# Antibody substitutions against a mycobacterial amidohydrolase

The surface covered by this antibody Fv consisted of two helical stretches and a short loop on an amidohydrolase from Mycobacteriaceae, with charged and hydrophobic side chains close together. All structures and binding effects described here were inferred by computation, not observed in experiments.

Target sequence: MTVGIGLAGVHVLRGRDEGDSFQQGYELGRRVVHLVEDGTSPQTACETMVWADQIGRGARYSRAEVQARTAGCLEAVSDVTER

Starting Fv: VH: QVQLQQSGAELVKPGASVKLSCKASGYTFTSYNIYWVKQRPGQGLEWIGEIRMKRDSTNFNEKFKSKATLTVDKSSSTAYMQLSSLTSEDSAVYYCTRGGRNRYWGQGTLVTVSA VL: DIQMTQSPASLSVSVGETVTITCRASENIFNFLAWYQQKQGKSPQLLVYAAHSLADGVPSRFSGSGSGTQYSLKINSLQSEDFGSYYCQHYFSSERTFGGGTKLEIK

Predicted complex (target, then binder):
């Protein structure tokens, strides 16, 4: 595929930042493991964390991004609490 | 019903050690962390540290890391805190509390350090 | 260390009034904030967790609000049993730091 018009670097870069939503959720999940061990359900802990992160950053995550971040968070919690 | 029953009041001399106990009942002891909290007379609450039951480890407020030692006896569902090298600054009520949403608390143990 | 700054330190109010107590965290605690009530001579009791959620059995006149670094506890239409001390606590990460407390006294 040829890049037509003066913005080749932009075209190449624009899909890549969103591919890390799962990994960013995973990083959030490592920060809430102790809350799950403290009695908060993994789902509640992760949803709270993703929502608060979005608000605190002034970000507007798409539905797919929220789902991916929550899934990453749940994976991190599972990796530590379930073995 | 969940209960955390703490040991009785202690009157101790400076330089001594004391070991406080917190006996849990009414729930699965190893499913929840146990925290310890200090409250000096007329003062606020200070978090001392925790026993992480699932990790078999402890975690401390740095201020208390050399003052307090936290242990458990899982067979008796009892958590312990030993305070060493006591000074008048250690005179306080000490609470144990359980993690989780409901955050049950023991009744507190008064420790008085007096010459 | 995440530091918690709670205000006011004390407040004299009458039954029926509405009060607001605030806590500021030194960094984002992602709504992992609890509020406790301690009546004189008794152990602390949980009022609010996750910044906004009422603990079981807590009357609806209590509400928590805030996000990021700024949080508040509001008590509508104070009752005589509401007097005592109030503490915020973050439970984000491994630290569990309390605010300095607010003593709520009858006027």
């Amino acid at each position: 595929m040829t890049v037509g018009i003066g913005l080749a670097g932009v075209h190449v870069l624009r899909g890549r930042d969103e591919g890390d939503s799962f990994q960013q959720g995973y990083e959030l999940g490592r920060r809430v493991v102790h809350l799950v061990e403290d009695g908060t359900s993994p789902q509640t802990a992760c949803e709270t964390m993703v929502w608060a992160d979005q608000i605190g950053r002034g970000a507007r995550y798409s539905r797919a991004e929220v789902q991916a971040r929550t899934a990453g968070c749940l994976e991190a919690v599972s990796d530590v609490t379930e073995r | 019903q969940v209960q955390l029953q703490q040991s009785g009041a202690e009157l101790v001399k400076p330089g001594a050690s004391v070991k406080l106990s917190c006996k849990a009942s009414g729930y699965t002891f190893t499913s929840y962390n146990i925290y310890w909290v200090k409250q000096r007379p007329g003062q606020g609450l200070e978090w001392i540290g925790e026993i992480r039951m699932k990790r078999d480890s402890t975690n401390f407020n740095e201020k208390f890391k050399s003052k307090a030692t936290l242990t458990v006896d899982k067979s008796s569902s009892t958590a312990y805190m030993q305070l060493s090298s006591l000074t008048s600054e250690d005179s306080a009520v000490y609470y144990c509390t359980r993690g989780g949403r409901n955050r049950y608390w023991g009744q507190g143990t008064l420790v008085t350090v007096s010459a | 260390d995440i530091q918690m700054t709670q205000s006011p330190a004390s407040l004299s109010v009458s039954v029926g009034e509405t009060v607001t107590i605030t806590c500021r965290a030194s960094e984002n605690i992602f709504n992992f904030l609890a509020w406790y009530q301690q009546k004189q001579g008794k152990s602390p009791q949980l009022l609010v967790y996750a910044a906004h959620s009422l603990a079981d059995g807590v009357p609806s006149r209590f509400s928590g609000s805030g996000s990021g670094t700024q949080y508040s506890l509001k008590i509508n239409s104070l009752q005589s049993e509401d007097f005592g001390s109030y503490y915020c606590q973050h439970y984000f990460s491994s630290e569990r730091t309390f605010g300095g407390g607010t003593k709520l006294e009858i006027k």

Binder residues are labelled VH or VL and numbered sequentially along each chain; unlabelled residues belong to the target. Initially, VL aromatics lay against Arg31, Leu35, Met49 and Ala52, VH Arg55 paired with Glu37, and both chains contacted Asp38. Each variant was compared with the template, the best design up to that point.

## VL Phe30Tyr and Phe92Leu

This pair came out behind in the prediction. In the template, both phenylalanines, in CDR-L1 and CDR-L3, had rested against Arg31 and Met49. The variant added a hydroxyl to one and removed the other's ring, but could not be placed reliably, leaving the cause unclear.

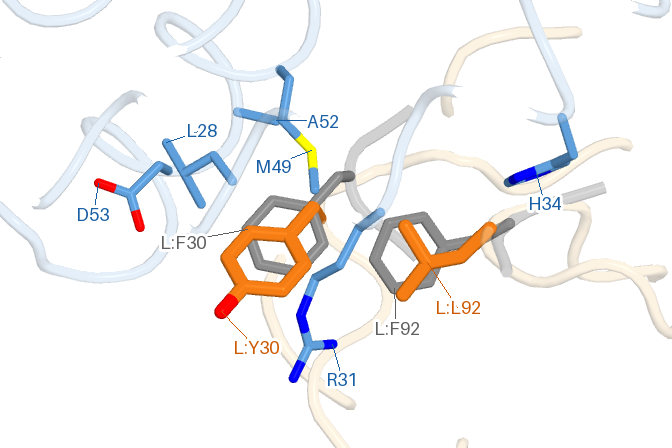
VL Phe30Tyr and Phe92Leu near Arg31, His34 and Met49, with old side chains gray, new ones orange and target residues blue. Each close-up shows one of several predicted models, with close polar atoms joined by dashes; only those that persist from model to model count as bonds in the text.

## VL Phe30Tyr, Phe92Asp and Ser93Tyr

The calculation disfavored these three substitutions. They made the same aromatic pair more polar and put a bulky ring at VL 93, where serine had only grazed His34. No dependable pose emerged to implicate any one change, and the starting design remained the template.

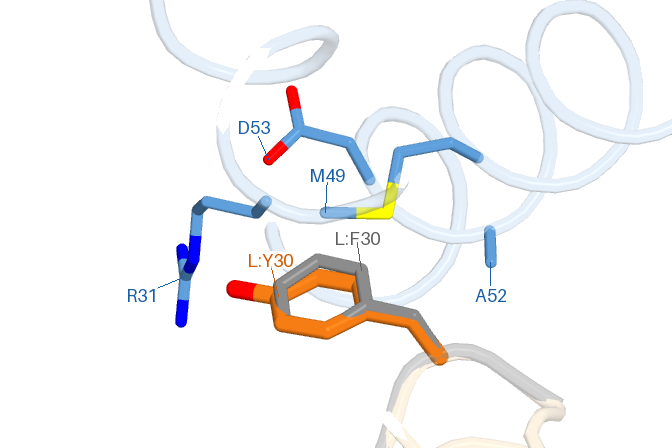
VL Phe30Tyr, overlaid on the template pose, with Arg31, Met49, Ala52 and Asp53.

## VH Ser31Asp, VH Arg103Gln and VL Phe30Tyr

This combination was predicted to boost binding and became the template. VL Tyr30 kept phenylalanine's packing on Arg31, Met49 and Ala52, reached Asp53 and hydrogen-bonded to Arg31. VH Asp31 stayed peripheral, while VH Gln103 gave up a faint contact with Asp38. Tyrosine's pairing of ring and hydroxyl offered a plausible explanation, although its earlier appearances suggested that context mattered.

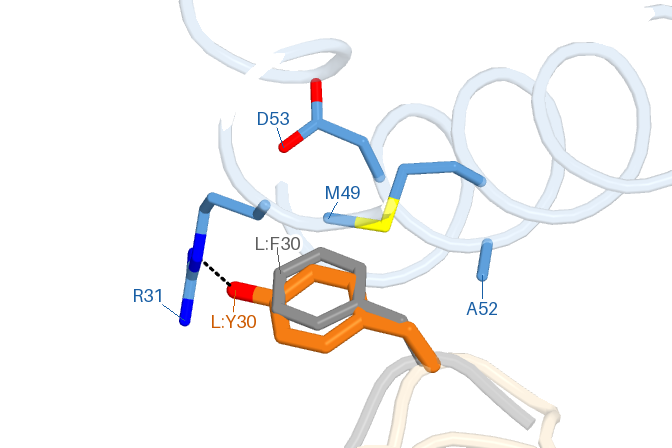
VL Phe30Tyr beside Arg31, Met49, Ala52 and Asp53.

## VH Gly100Val and VL Tyr91Val

The two valines fell far behind in the prediction. VH Gly100, in CDR-H3, had hydrogen-bonded to Asp38 through its backbone, and VL Tyr91 had covered Leu35. A branched side chain might have obstructed the first contact and been too short for the second, but the modelled complex was too uncertain to tell.

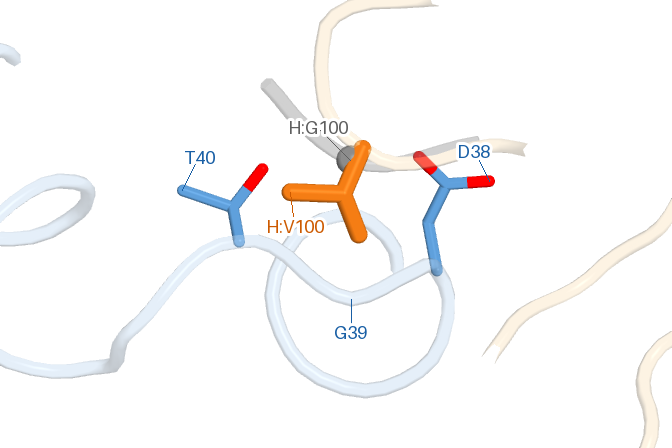
VH Gly100Val, overlaid on the template pose, with Asp38, Gly39 and Thr40.

## VL Ser53Ala and Phe92Asp

The calculation strongly favored this pair, which was carried forward. VL Asp92 traded phenylalanine's Met49 packing and backbone hydrogen bond to His34 for a salt bridge with Arg31. In CDR-L2, VL Ala53 settled against Trp51, where serine had made no lasting contact.

The pose shifted, bringing VL Tyr49 onto Thr48 and taking VL Tyr30 off Met49 and Ala52. Charge pairing and the new nonpolar contact could both have contributed, though the aspartate had not sufficed when combined with VL Tyr93.

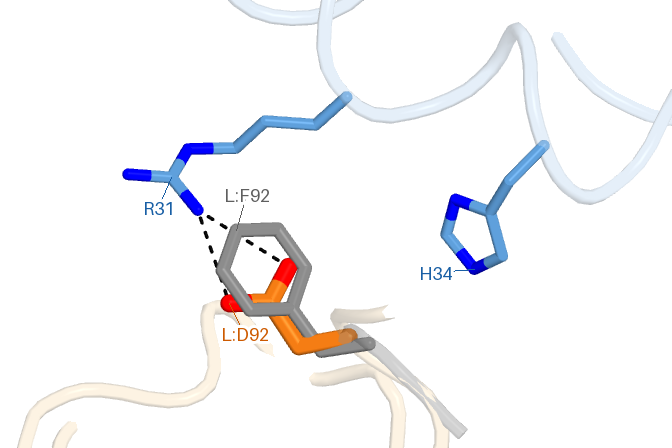
VL Phe92Asp with Arg31 and His34, the old binder overlaid on the new pose.

## VH Asn33Tyr and VL Phe32Tyr

These tyrosines were expected to hurt binding badly. VH Asn33 had hydrogen-bonded to Asp38, while VL Phe32 had nestled among Arg31, Val32, His34, Leu35 and Met49. Extra bulk at the polar site or a hydroxyl in the largely hydrophobic one might have been costly; no trustworthy pose was available to decide.

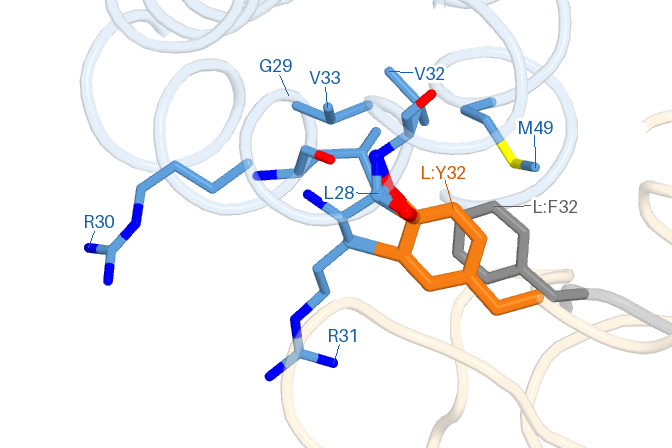
VL Phe32Tyr with Arg31, Val32, Met49 and neighboring target residues.

## VH Asp31Ser and VL His52Thr

This variant came out well behind in the prediction. VH Asp31 had merely brushed Asp38 and Gly39, whereas VL His52 had lain against Trp51, Ala52 and Ile55. Losing that ring seemed the likelier problem, but the variant's placement was unresolved and neither substitution was tested alone.

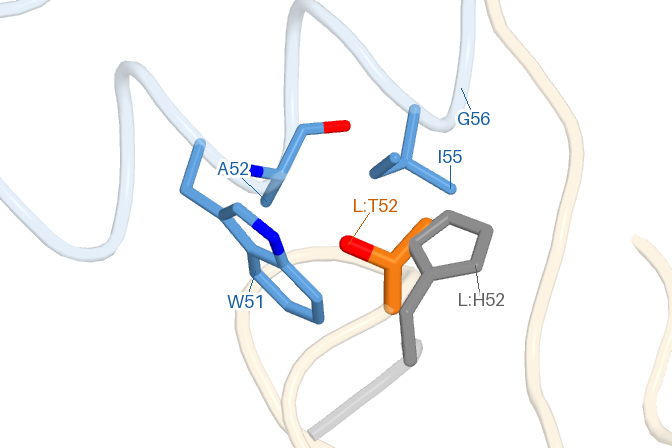
VL His52Thr near Trp51, Ala52, Ile55 and Gly56.

## VH Tyr32Asp and VL Asn31Asp

The two aspartates were predicted to diminish binding sharply. VH Tyr32 had covered Gly39, and VL Asn31 had contacted Ala52 and hydrogen-bonded to its backbone. Both new charges would have been near acidic target residues, Asp38 and Asp53 respectively. Repulsion was plausible, though no reliable structure supported it.

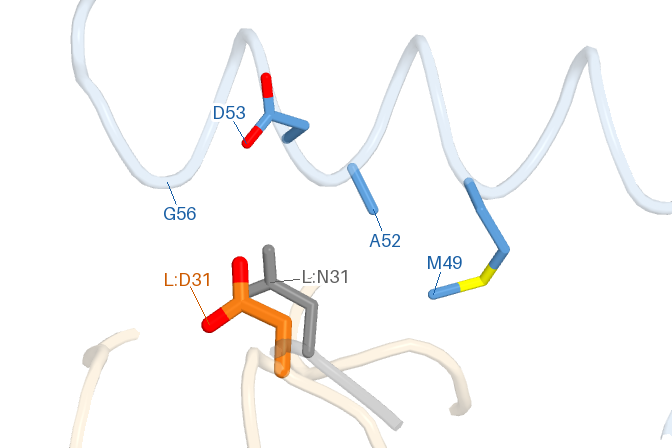
VL Asn31Asp, overlaid on the template pose, with Met49, Ala52, Asp53 and Gly56.

## VH Arg101His and VL Ala51Phe

This pair came out ahead in the prediction and became the template. VL Ala51 had made no consistent contact, but phenylalanine spread across Ala52, Ile55 and Gly56, while VL His52 left Ala52. VH His101, like the arginine before it, only skimmed the target. The gain probably reflected the new ring, as small alanine and glycine residues leave room on a helix for a flat side chain.

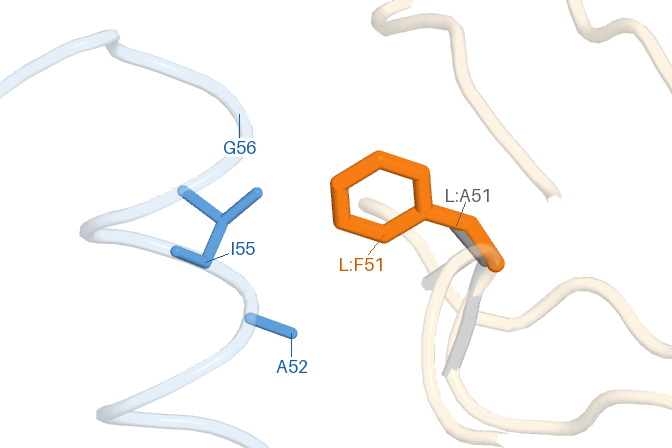
VL Ala51Phe against Ala52, Ile55 and Gly56.

## VL Tyr30Phe and Asp92Phe

Restoring both original phenylalanines was disfavored by the calculation. VL Phe30 regained Met49 and Ala52, and VL Phe92 recovered its Met49 and His34 contacts. However, the hydrogen bond and salt bridge to Arg31 disappeared, as did VL Tyr49's packing on Thr48. Polar partners for Arg31 appeared to be worth more than the recovered packing.

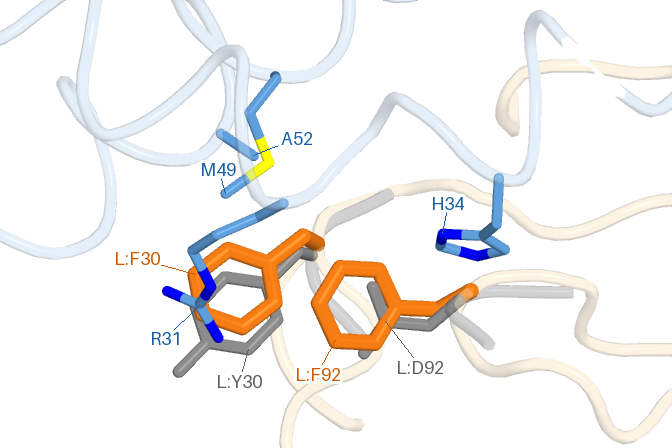
VL Tyr30Phe and Asp92Phe with Arg31, His34, Met49 and Ala52, the old binder overlaid on the new pose.

## VL Phe51Trp and Arg96Tyr

The calculation heavily disfavored these substitutions and gave no credible pose. Tryptophan may have been too large for VL Phe51's place on Ala52, Ile55 and Gly56. VL Arg96 had only light contact with His34 and Asp38 in this template, but replacing it removed a positive charge near that aspartate.

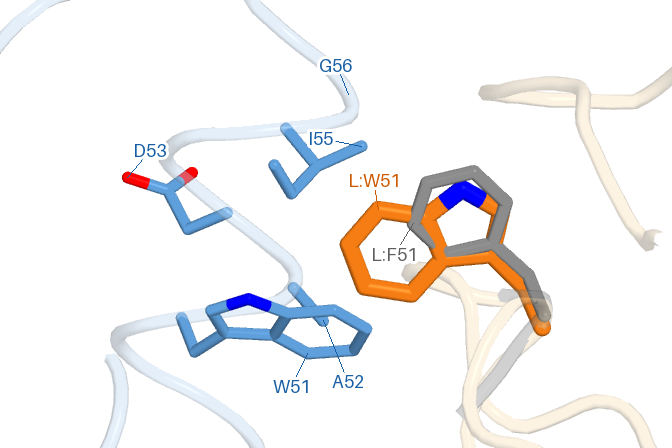
VL Phe51Trp, overlaid on the template pose, with Trp51, Ala52, Ile55 and Gly56.

## VH Asp31Tyr and VL Asn31Arg

This pair was expected to hurt binding. VH Tyr31 stayed as marginal as the aspartate had been. VL Arg31 exchanged asparagine's Ala52 contact for packing on Asp53 and Gly56 and a salt bridge with Asp53, but also approached the target's Arg57. That like charge may have offset the new ion pair.

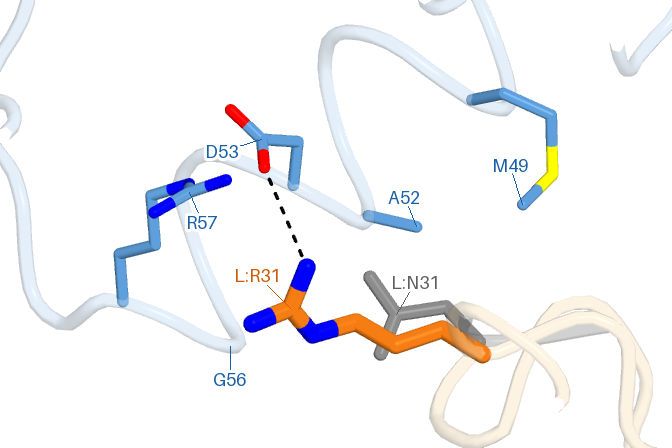
VL Asn31Arg near Ala52, Asp53, Gly56 and Arg57.

## VL Tyr30Gln and Phe51Leu

Replacing these two rings was predicted to diminish binding greatly. VL Gln30 preserved both the hydrogen bond and the packing with Arg31. VL Leu51 still touched Ala52 and Ile55 but missed Gly56, and VL Ala53 lost Trp51. Reduced coverage of this helix may have mattered, although the contacts did not fully explain so large a drop.

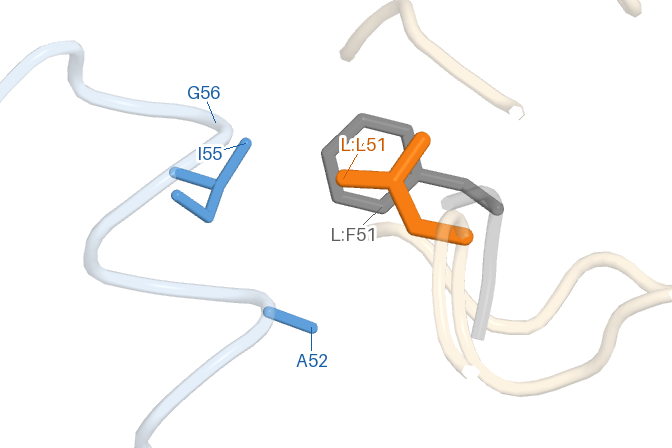
VL Phe51Leu beside Ala52, Ile55 and Gly56.

## VH Tyr35Asn and VL Asp92Tyr

This variant came out behind in the prediction. VH Tyr35 had packed against Asp38 and hydrogen-bonded to it, whereas the shorter asparagine hardly reached it. VL Tyr92 hydrogen-bonded to Arg31 and, through its backbone, to His34, but could not form a salt bridge. The pose also shifted. Weaker engagement of either Asp38 or Arg31 could have been responsible.

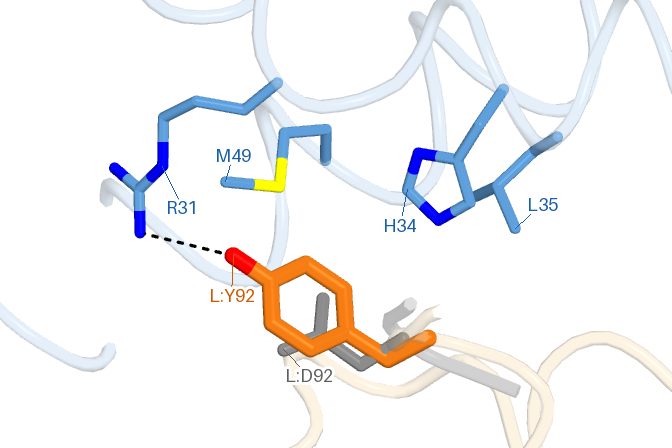
VL Asp92Tyr with Arg31, His34, Leu35 and Met49, the old binder overlaid on the new pose.

## VH Tyr32Ser and VL Glu95Pro

These substitutions were expected to help binding and were adopted. In CDR-H1, VH Ser32 replaced tyrosine's Gly39 packing with a hydrogen bond to the Asp38 backbone. VH Asn33 moved its backbone hydrogen bond from Asp38 to Glu37, and VH His101 gained Leu35. A small neutral residue may have let the loop fit better. VL 95 made no stable contact before or after, though proline could have stiffened CDR-L3.

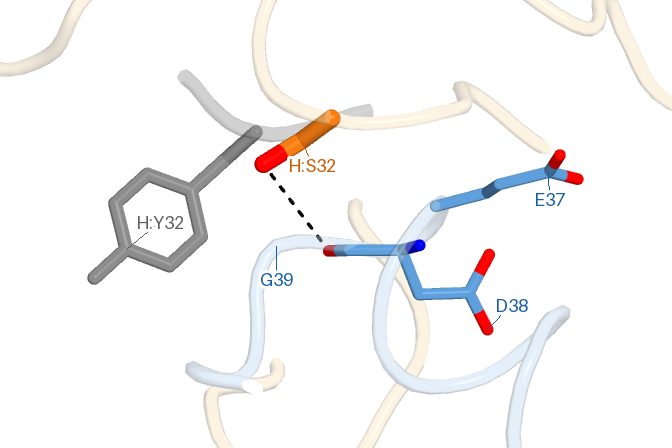
VH Tyr32Ser next to Glu37, Asp38 and Gly39.

## VL Tyr30Gln, Ala50Ser and Asp92Asn

This combination was strongly disfavored by the calculation. In a shifted pose, VL Gln30 left Arg31 for Met49, and neutral VL Asn92 lost the salt bridge, making a backbone hydrogen bond to His34 instead. VL Ser50 exchanged alanine's Met49 contact for packing and a hydrogen bond with Thr48. VH Ser32 also lost its bond to Asp38. Releasing Arg31 from both polar partners was a likely contributor.

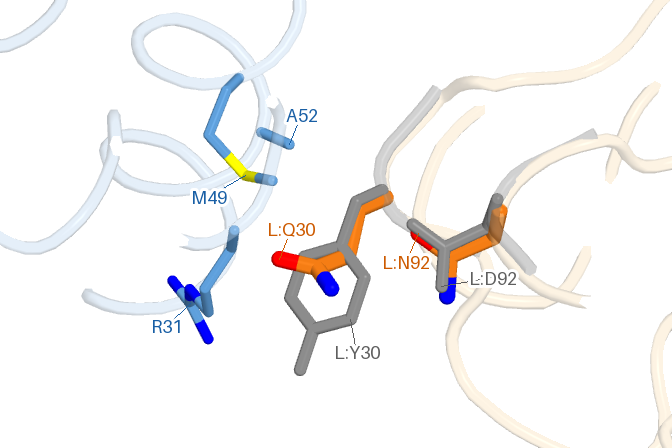
VL Tyr30Gln and Asp92Asn with Arg31, Met49 and Ala52, the old binder overlaid on the new pose.

## The resulting design

The best design was the template that gained VH Tyr32Ser and VL Glu95Pro. It also carried VH Ser31Asp, Arg101His and Arg103Gln, and VL Phe30Tyr, Ala51Phe, Ser53Ala and Phe92Asp. It came out far ahead of the starting Fv in the prediction, with a confidently modelled interface.

Final Fv: VH: QVQLQQSGAELVKPGASVKLSCKASGYTFTDSNIYWVKQRPGQGLEWIGEIRMKRDSTNFNEKFKSKATLTVDKSSSTAYMQLSSLTSEDSAVYYCTRGGHNQYWGQGTLVTVSA VL: DIQMTQSPASLSVSVGETVTITCRASENIYNFLAWYQQKQGKSPQLLVYAFHALADGVPSRFSGSGSGTQYSLKINSLQSEDFGSYYCQHYDSSPRTFGGGTKLEIK

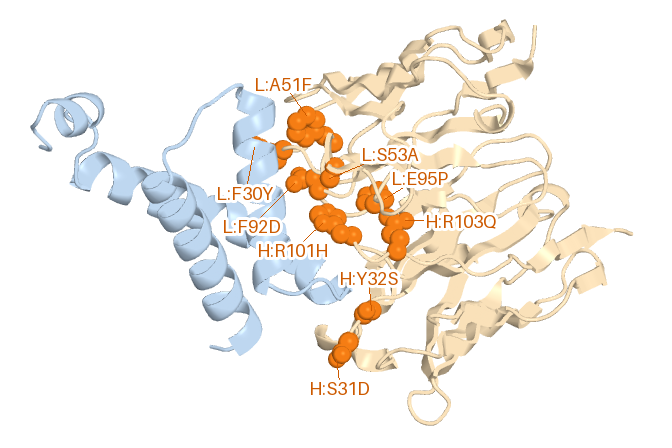
The final complex, with the target pale blue, the binder pale orange and side chains that differ from the start shown as orange spheres.

## What the predictions favored on this surface

Substitutions were always tested in groups, so preferences at single positions remained inferences. Around Arg31, the predictions favored an acid at VL 92 together with a hydrogen-bonding ring at VL 30. Around Glu37 and Asp38, they favored positive charges at VH Arg55 and VL Arg96, with hydrogen bonds from VH Ser32, Asn33 and Tyr35 and the backbone of VH Gly100.

The nonpolar surfaces were best matched by VL Phe32 and Tyr91 around Leu35, VL Phe32 and Ala50 on Met49, and VL Phe51, His52 and Ala53 across the patch from Trp51 to Gly56.

The calculations argued against variants that removed the charge at VL 92, enlarged VH Gly100 or Asn33, shortened VH Tyr35, or put leucine or tryptophan at VL 51. Variants with a hydroxyl added to VL Phe32, an acid at VH 32, or either charge at VL 31 were also disfavored, even when a new salt bridge formed.